Client: The target is a putative pre-16S rRNA nuclease from an Acidobacteriota bacterium: MVQDNKSPNPKELTDIKDAPGKGRLMCVDPGTRKIGVAVSDEMQMTVRPVELIVRRSWKNLLEKIVELIARYDARALVVGLPLGFEGGETEMSAEARDMARKFDLSLEIPVYLHDERLSTYTARGHLWKTGKEGDELRERLDAESAAVILSDFIETRNMIASRDA

The starting minibinder is: SQELIDLLRKLYREDLSEEEREETQRRIKQIFLEEYGVDLPKEFGGFTEWAIIRIPNPDGTSTPFMISNSQIFSPEELQQ

Folding the sequences together gives this model.
Amino acid sequence: MVQDNKSPNPKELTDIKDAPGKGRLMCVDPGTRKIGVAVSDEMQMTVRPVELIVRRSWKNLLEKIVELIARYDARALVVGLPLGFEGGETEMSAEARDMARKFDLSLEIPVYLHDERLSTYTARGHLWKTGKEGDELRERLDAESAAVILSDFIETRNMIASRDA
Amino acid sequence: SQELIDLLRKLYREDLSEEEREETQRRIKQIFLEEYGVDLPKEFGGFTEWAIIRIPNPDGTSTPFMISNSQIFSPEELQQ
Repeated sequence: MVQDNKSPNPKELTDIKDAPGKGRLMCVDPGTRKIGVAVSDEMQMTVRPVELIVRRSWKNLLEKIVELIARYDARALVVGLPLGFEGGETEMSAEARDMARKFDLSLEIPVYLHDERLSTYTARGHLWKTGKEGDELRERLDAESAAVILSDFIETRNMIASRDA
Repeated sequence: SQELIDLLRKLYREDLSEEEREETQRRIKQIFLEEYGVDLPKEFGGFTEWAIIRIPNPDGTSTPFMISNSQIFSPEELQQ
């Protein structure tokens, strides 16, 4: 067993293998200008964006997330982790880790970090083929990123579960 | 289900009439509701008009589809 008291996130978040296999999951993307929120259905077959939260204070963000968790009966929260291209930490990834830590301390459901490098870049390109334009497109891109992250999280968890079964 | 995957792929045939397309979409929505408990029109209400759907395969992978209010996109269309 290894203990690391000096990590940037001193409490370890739950392992993706422990994520609930049924029930709605929720995801936030802290890498967007507005914080995008997405949810899954209870069978975890679909994901969709549901909210854009304007960045104000931590207390305001927490209150909105608590309300959304209750509204959807979410069983876990996923926080996107915007690492640099080579996997290095960035200012944004440090902020994401801090947000996840604060959610983990404050919420009654498990909180997961999910590396968004591959899913965010490639899947955003695929999802943008709708032909939307202008300011509406920008807000849709912010909202869409959380759905892409959550979709990748679910697929990753399911692939790991099928290999272990 | 394999029927669901077959129906989703059918939507990309160039020779479907409008009536055939509408019937296929109705059957897809029905299967989601009856077999999976997912009401596609209801789940896609609210903030956005689209979602990502992943249909499980027997080998543990999944096949992604993107749907909007009235359309379903294949994995090939999503990659272009």

Where does it sit?

Consultant: Its first strand pairs with the target's backbone at M45 and V47, beside a helix bearing E144, A147, S151 and E155. All structures and binding effects here are computed, not measured.

Client: Take E49V with D59K. Binder E49 forms a salt bridge with target R140, and D59 grazes target S162. Improvement or regression?

Consultant: A predicted regression. The mutant has no reliable pose, so contacts cannot explain it. Both mutations remove negative charge, but either could be responsible.

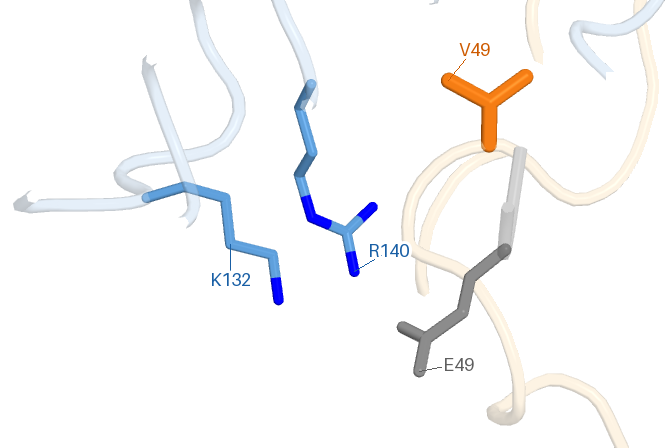
E49V overlaid on the earlier pose near target K132 and R140, with the old side chain gray, the new one orange and target residues blue. Throughout, dashed lines are the polar contacts of just the one model drawn; some don't hold up in repeat predictions, and the text doesn't count them.

Client: Rate F32M with E49G for affinity. Binder F32 rests on target M45, and E49 bridges to R140.

Consultant: Strongly positive in the prediction, making this the incumbent. M32 keeps M45, G49 has no stable partner, and the binder shifts, bringing its F47 against target R48. The salt bridge appears dispensable. Flexible methionine or glycine may ease the fit.

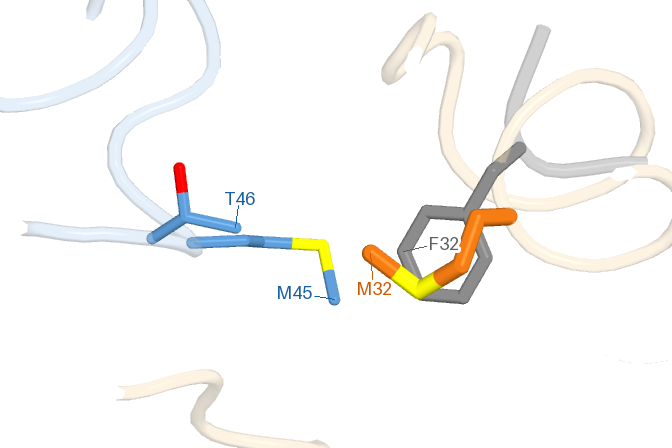
F32M beside target M45 and T46.

Client: Predict the consequence of A51M with T61S. Binder A51 skims target V47 and R48, while T61 skims E155 and M159.

Consultant: Probably stronger engagement, so both mutations carry forward. M51 lies against target T46 and R48, which binder F44 gives up, and binder Y12 gains target K132. S61 changes little, so methionine's longer reach is the likelier cause.

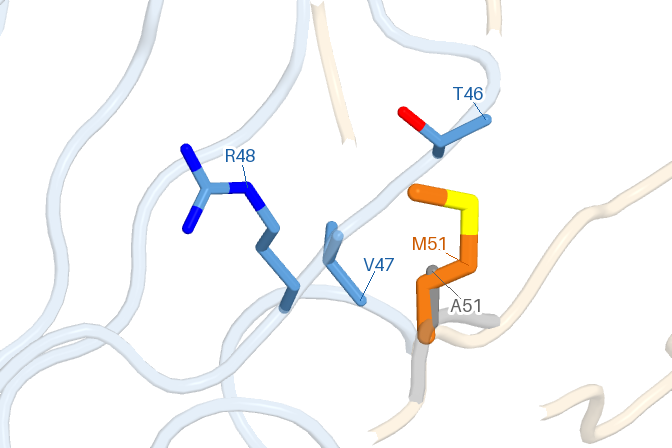
A51M beside target T46, V47 and R48.

Client: Tell me what W50I with P64Q does to affinity. Binder W50 covers target P49 and A147, and P64 meets H126.

Consultant: It lowers predicted affinity sharply. I50 trades A147 for E144, Q64 hydrogen-bonds to target S151, and the shifted binder loses its E43 salt bridge to target R24. Isoleucine may be too small to replace the broad ring.

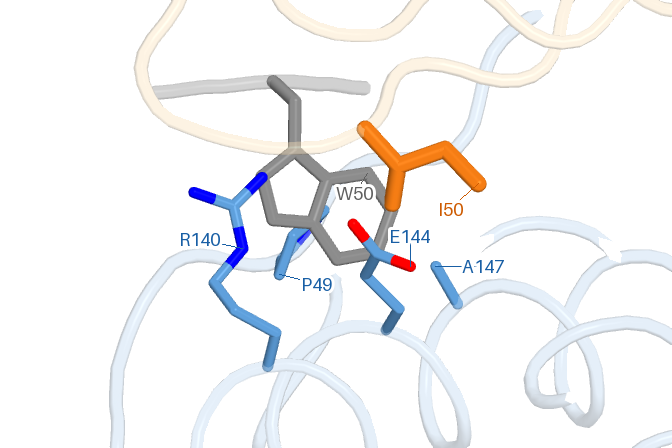
W50I among target P49, R140, E144 and A147.

Client: Does T48L with W50I improve on the incumbent? Binder T48 has no regular partner, and W50 spans target P49 and A147.

Consultant: No, it is a large predicted regression. L48 only brushes the target around R140, I50 again misses A147, and the pose moves. The repetition casts suspicion on losing tryptophan.

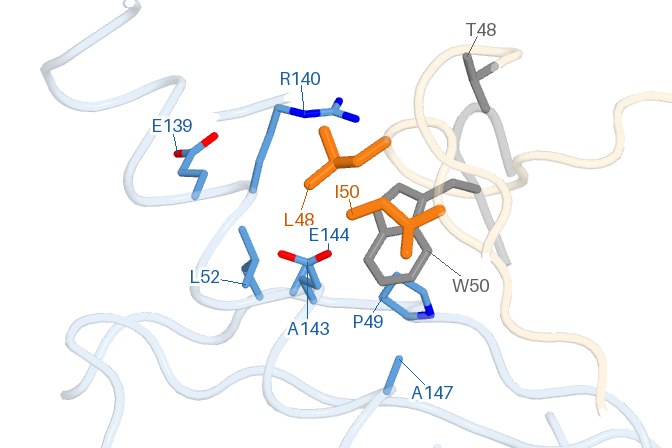
W50I and T48L near target P49, R140, E144 and A147.

Client: How would you rate V38Q with S68Q? Binder V38 nestles against target D41, M43 and M45; S68 has no lasting contact.

Consultant: Very negative, most likely, with no dependable pose. A polar amide may suit those methionines poorly, though S68Q could contribute.

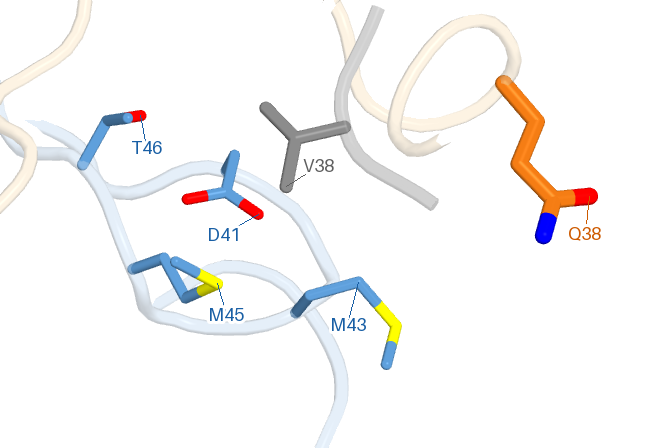
V38Q overlaid on the earlier pose near target D41, M43 and M45.

Client: What follows from E14A with I52N? Binder E14 grazes target K132. I52 pairs backbones with V47 and packs against V47, V148 and S151.

Consultant: Probably much weaker engagement. A14 touches nothing consistently. N52 keeps the backbone pairing and S151 but loses side-chain packing on both valines, and binder W50 leaves its patch. This hydrophobic spot seems to need a nonpolar occupant.

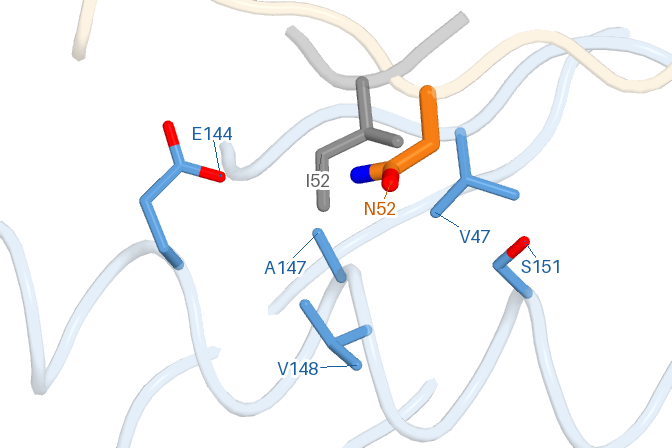
I52N among target V47, A147, V148 and S151.

Client: And what does E14A with I52Q do to affinity, replacing those same residues?

Consultant: It lowers modelled affinity, though less severely. Q52 keeps the backbone pairing and hydrogen-bonds to target S151, without packing on the valines. Since E14A is shared, glutamine appears better tolerated than asparagine, perhaps through that bond.

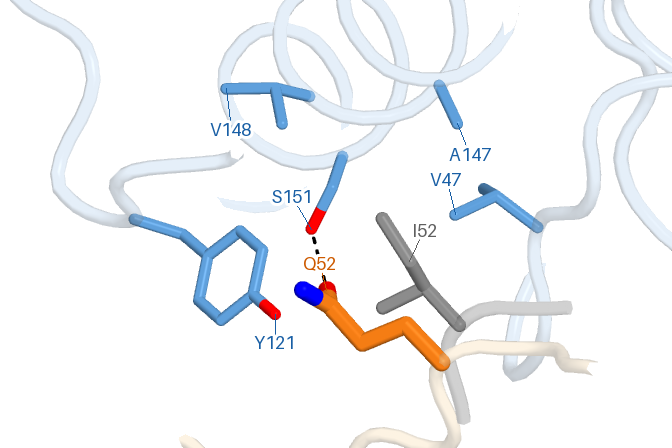
I52Q among target V47, V148 and S151.

Client: Is W50I with P64K an improvement or a regression? The originals contact target P49 and A147, and H126, respectively.

Consultant: A large regression, as computed. I50 again swaps A147 for E144, K64 just reaches S151, and the binder shifts. All three W50I mutants fare badly, implicating the missing ring, although it is never removed alone.

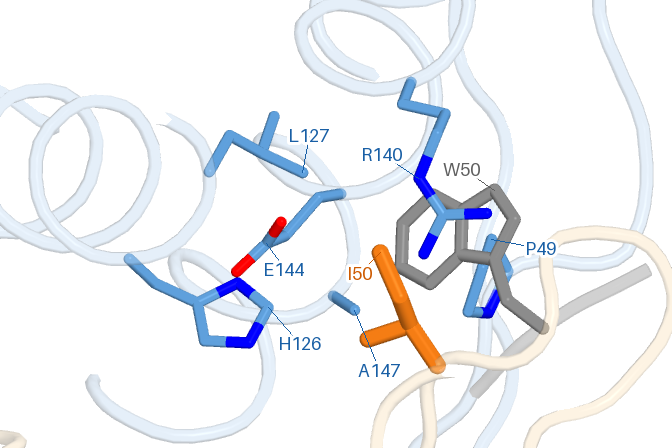
W50I with target P49, H126, E144 and A147.

Client: Rate M51S with F65R. Binder M51 lies on target T46 and R48, and F65 on T130.

Consultant: Strongly negative, most likely. S51 makes only glancing contact, R65 finds no stable partner, and binder R54 loses its hydrogen bond to target S151 as the pose moves. Either loss of nonpolar packing could explain it.

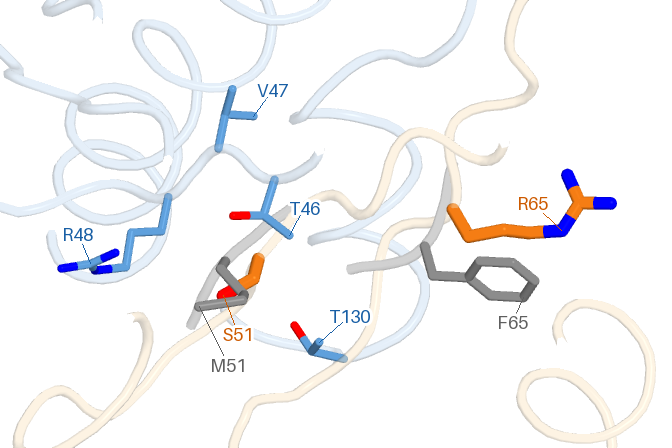
M51S and F65R near target T46, R48 and T130.

Client: Predict engagement for S62T with P64I. Binder S62 hydrogen-bonds to target E155, and P64 leans on H126.

Consultant: Probably far weaker. T62 preserves the bond, but I64 loses H126 and the binder shifts. Polar, charged and nonpolar replacements all forfeit that contact, suggesting that proline's constrained shape matters.

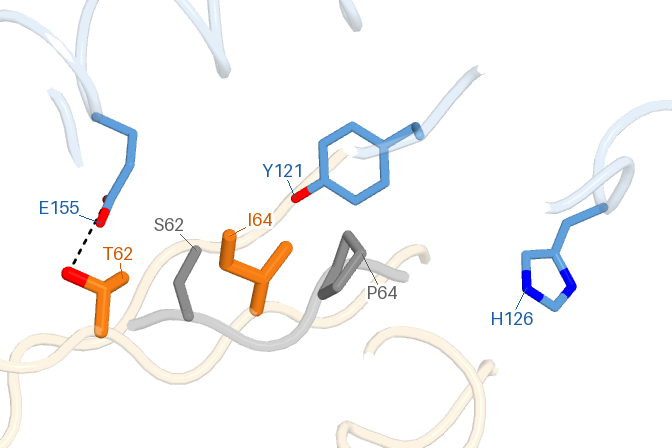
P64I and S62T near target Y121, H126 and E155.

Client: Tell me how M66I with I72L affects affinity. Binder M66 lies along target R140, and I72 has no steady partner.

Consultant: It leaves predicted affinity about unchanged, so the incumbent stays. I66 contacts target L127, L137 and L141 instead, while L72 remains unengaged. One packing arrangement may simply substitute for another.

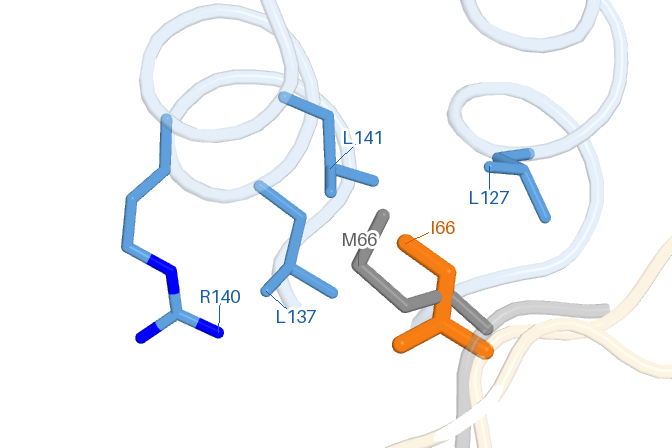
M66I among target L127, L137, R140 and L141.

Client: Improvement or regression for M32N with R54K? Binder M32 touches target M45. R54 pairs backbones with M45, hydrogen-bonds to S151 and forms a salt bridge with E155.

Consultant: A large predicted regression, without a trustworthy pose. Lysine keeps the charge but lacks arginine's broad hydrogen-bonding head, and asparagine is polar beside M45. Either might be costly.

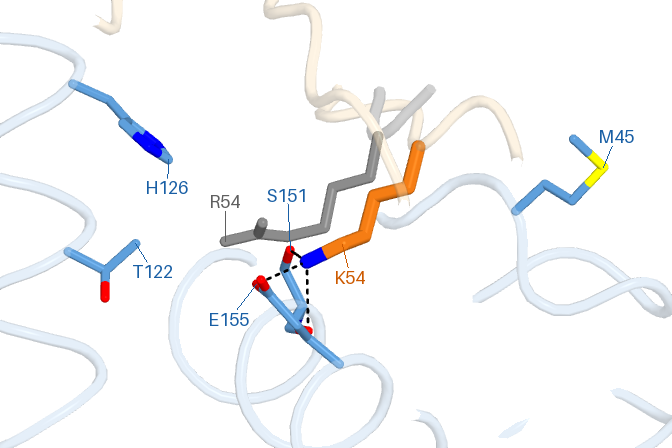
R54K near target M45, S151 and E155.

Client: Rate Y12L with S68R. Binder Y12 rests on target T130 and K132, while S68 is unengaged.

Consultant: Markedly negative in the model. L12 loses both contacts and the pose moves. R68 forms a salt bridge with target E144 but approaches positive R140. Lost aromatic packing may matter, or position 68 may dislike long side chains, glutamine included.

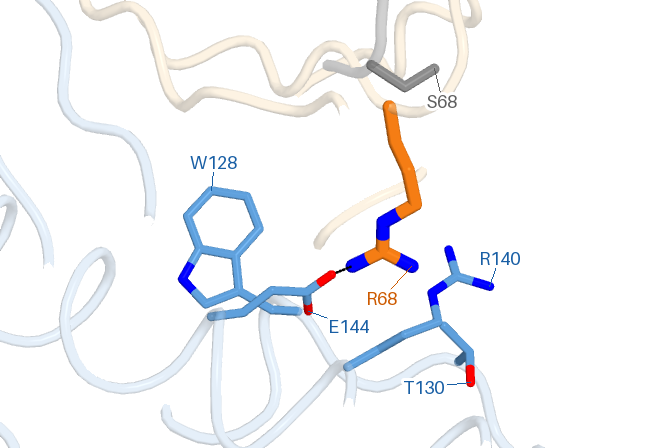
S68R near target W128, T130, R140 and E144.

Client: What is the consequence of F47S with M66L? Binder F47 brushes target R48, and M66 contacts R140.

Consultant: Probably much weaker engagement. S47 loses contact, L66 meets target L127, and the binder shifts. Because isoleucine seems tolerated at 66, I suspect F47S, although its slight contact explains little.

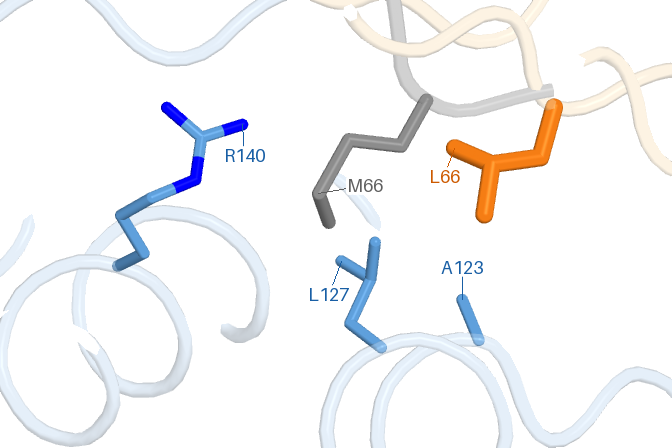
M66L near target A123, L127 and R140.

Client: What does Y36W with M51Q do to affinity? Binder Y36 sits on target M45, and M51 on T46 and R48.

Consultant: It lowers predicted affinity greatly. W36 retains M45, but Q51 keeps only R48, and binder W50 loses P49 and A147. Glutamine may replace methionine's nonpolar surface poorly, or the larger ring may disturb the fit.

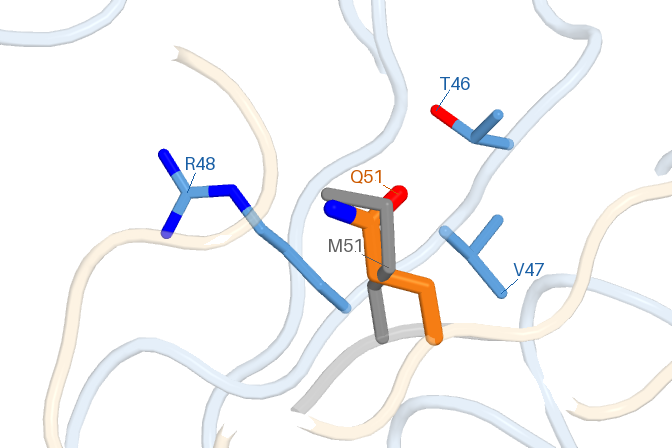
M51Q beside target T46, V47 and R48.

Client: Which design comes out best overall?

Consultant: The one carrying F32M, E49G, A51M and T61S, predicted to bind far better than the start: SQELIDLLRKLYREDLSEEEREETQRRIKQIMLEEYGVDLPKEFGGFTGWMIIRIPNPDGSSTPFMISNSQIFSPEELQQ

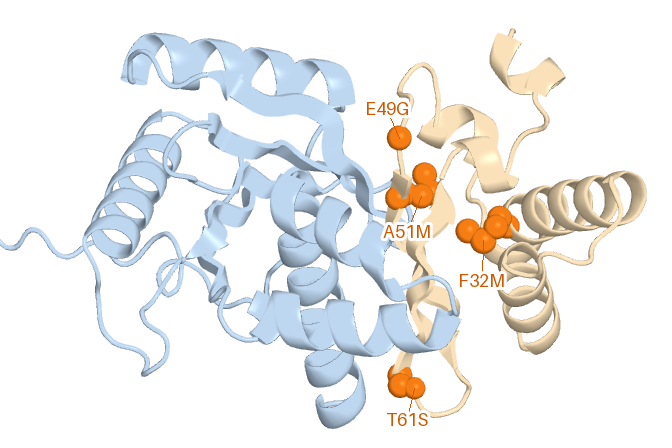
The final complex, with the target pale blue, the binder pale orange and side chains that differ from the start as orange spheres.

Client: So what does this target want from a binder?

Consultant: The predictions favor a strand paired with target M45 and V47. Along it, they favor the binder's broad W50 over P49 and A147, long nonpolar M51 over T46 and R48, hydrophobic I52 against V47 and V148, and R54 reaching S151 and E155.

Around that strand, binder M32, Y36 and V38 surround target M45, E43 pairs with R24, P64 meets H126, and aromatic Y12 and F65 cover T130. Position 66 appears to accept methionine or isoleucine.

Avoid shrinking W50, replacing P64 or putting polar side chains on the nonpolar patches; a new hydrogen bond or salt bridge does not appear to repay lost packing. Because the mutations come in pairs, these individual preferences remain inferences.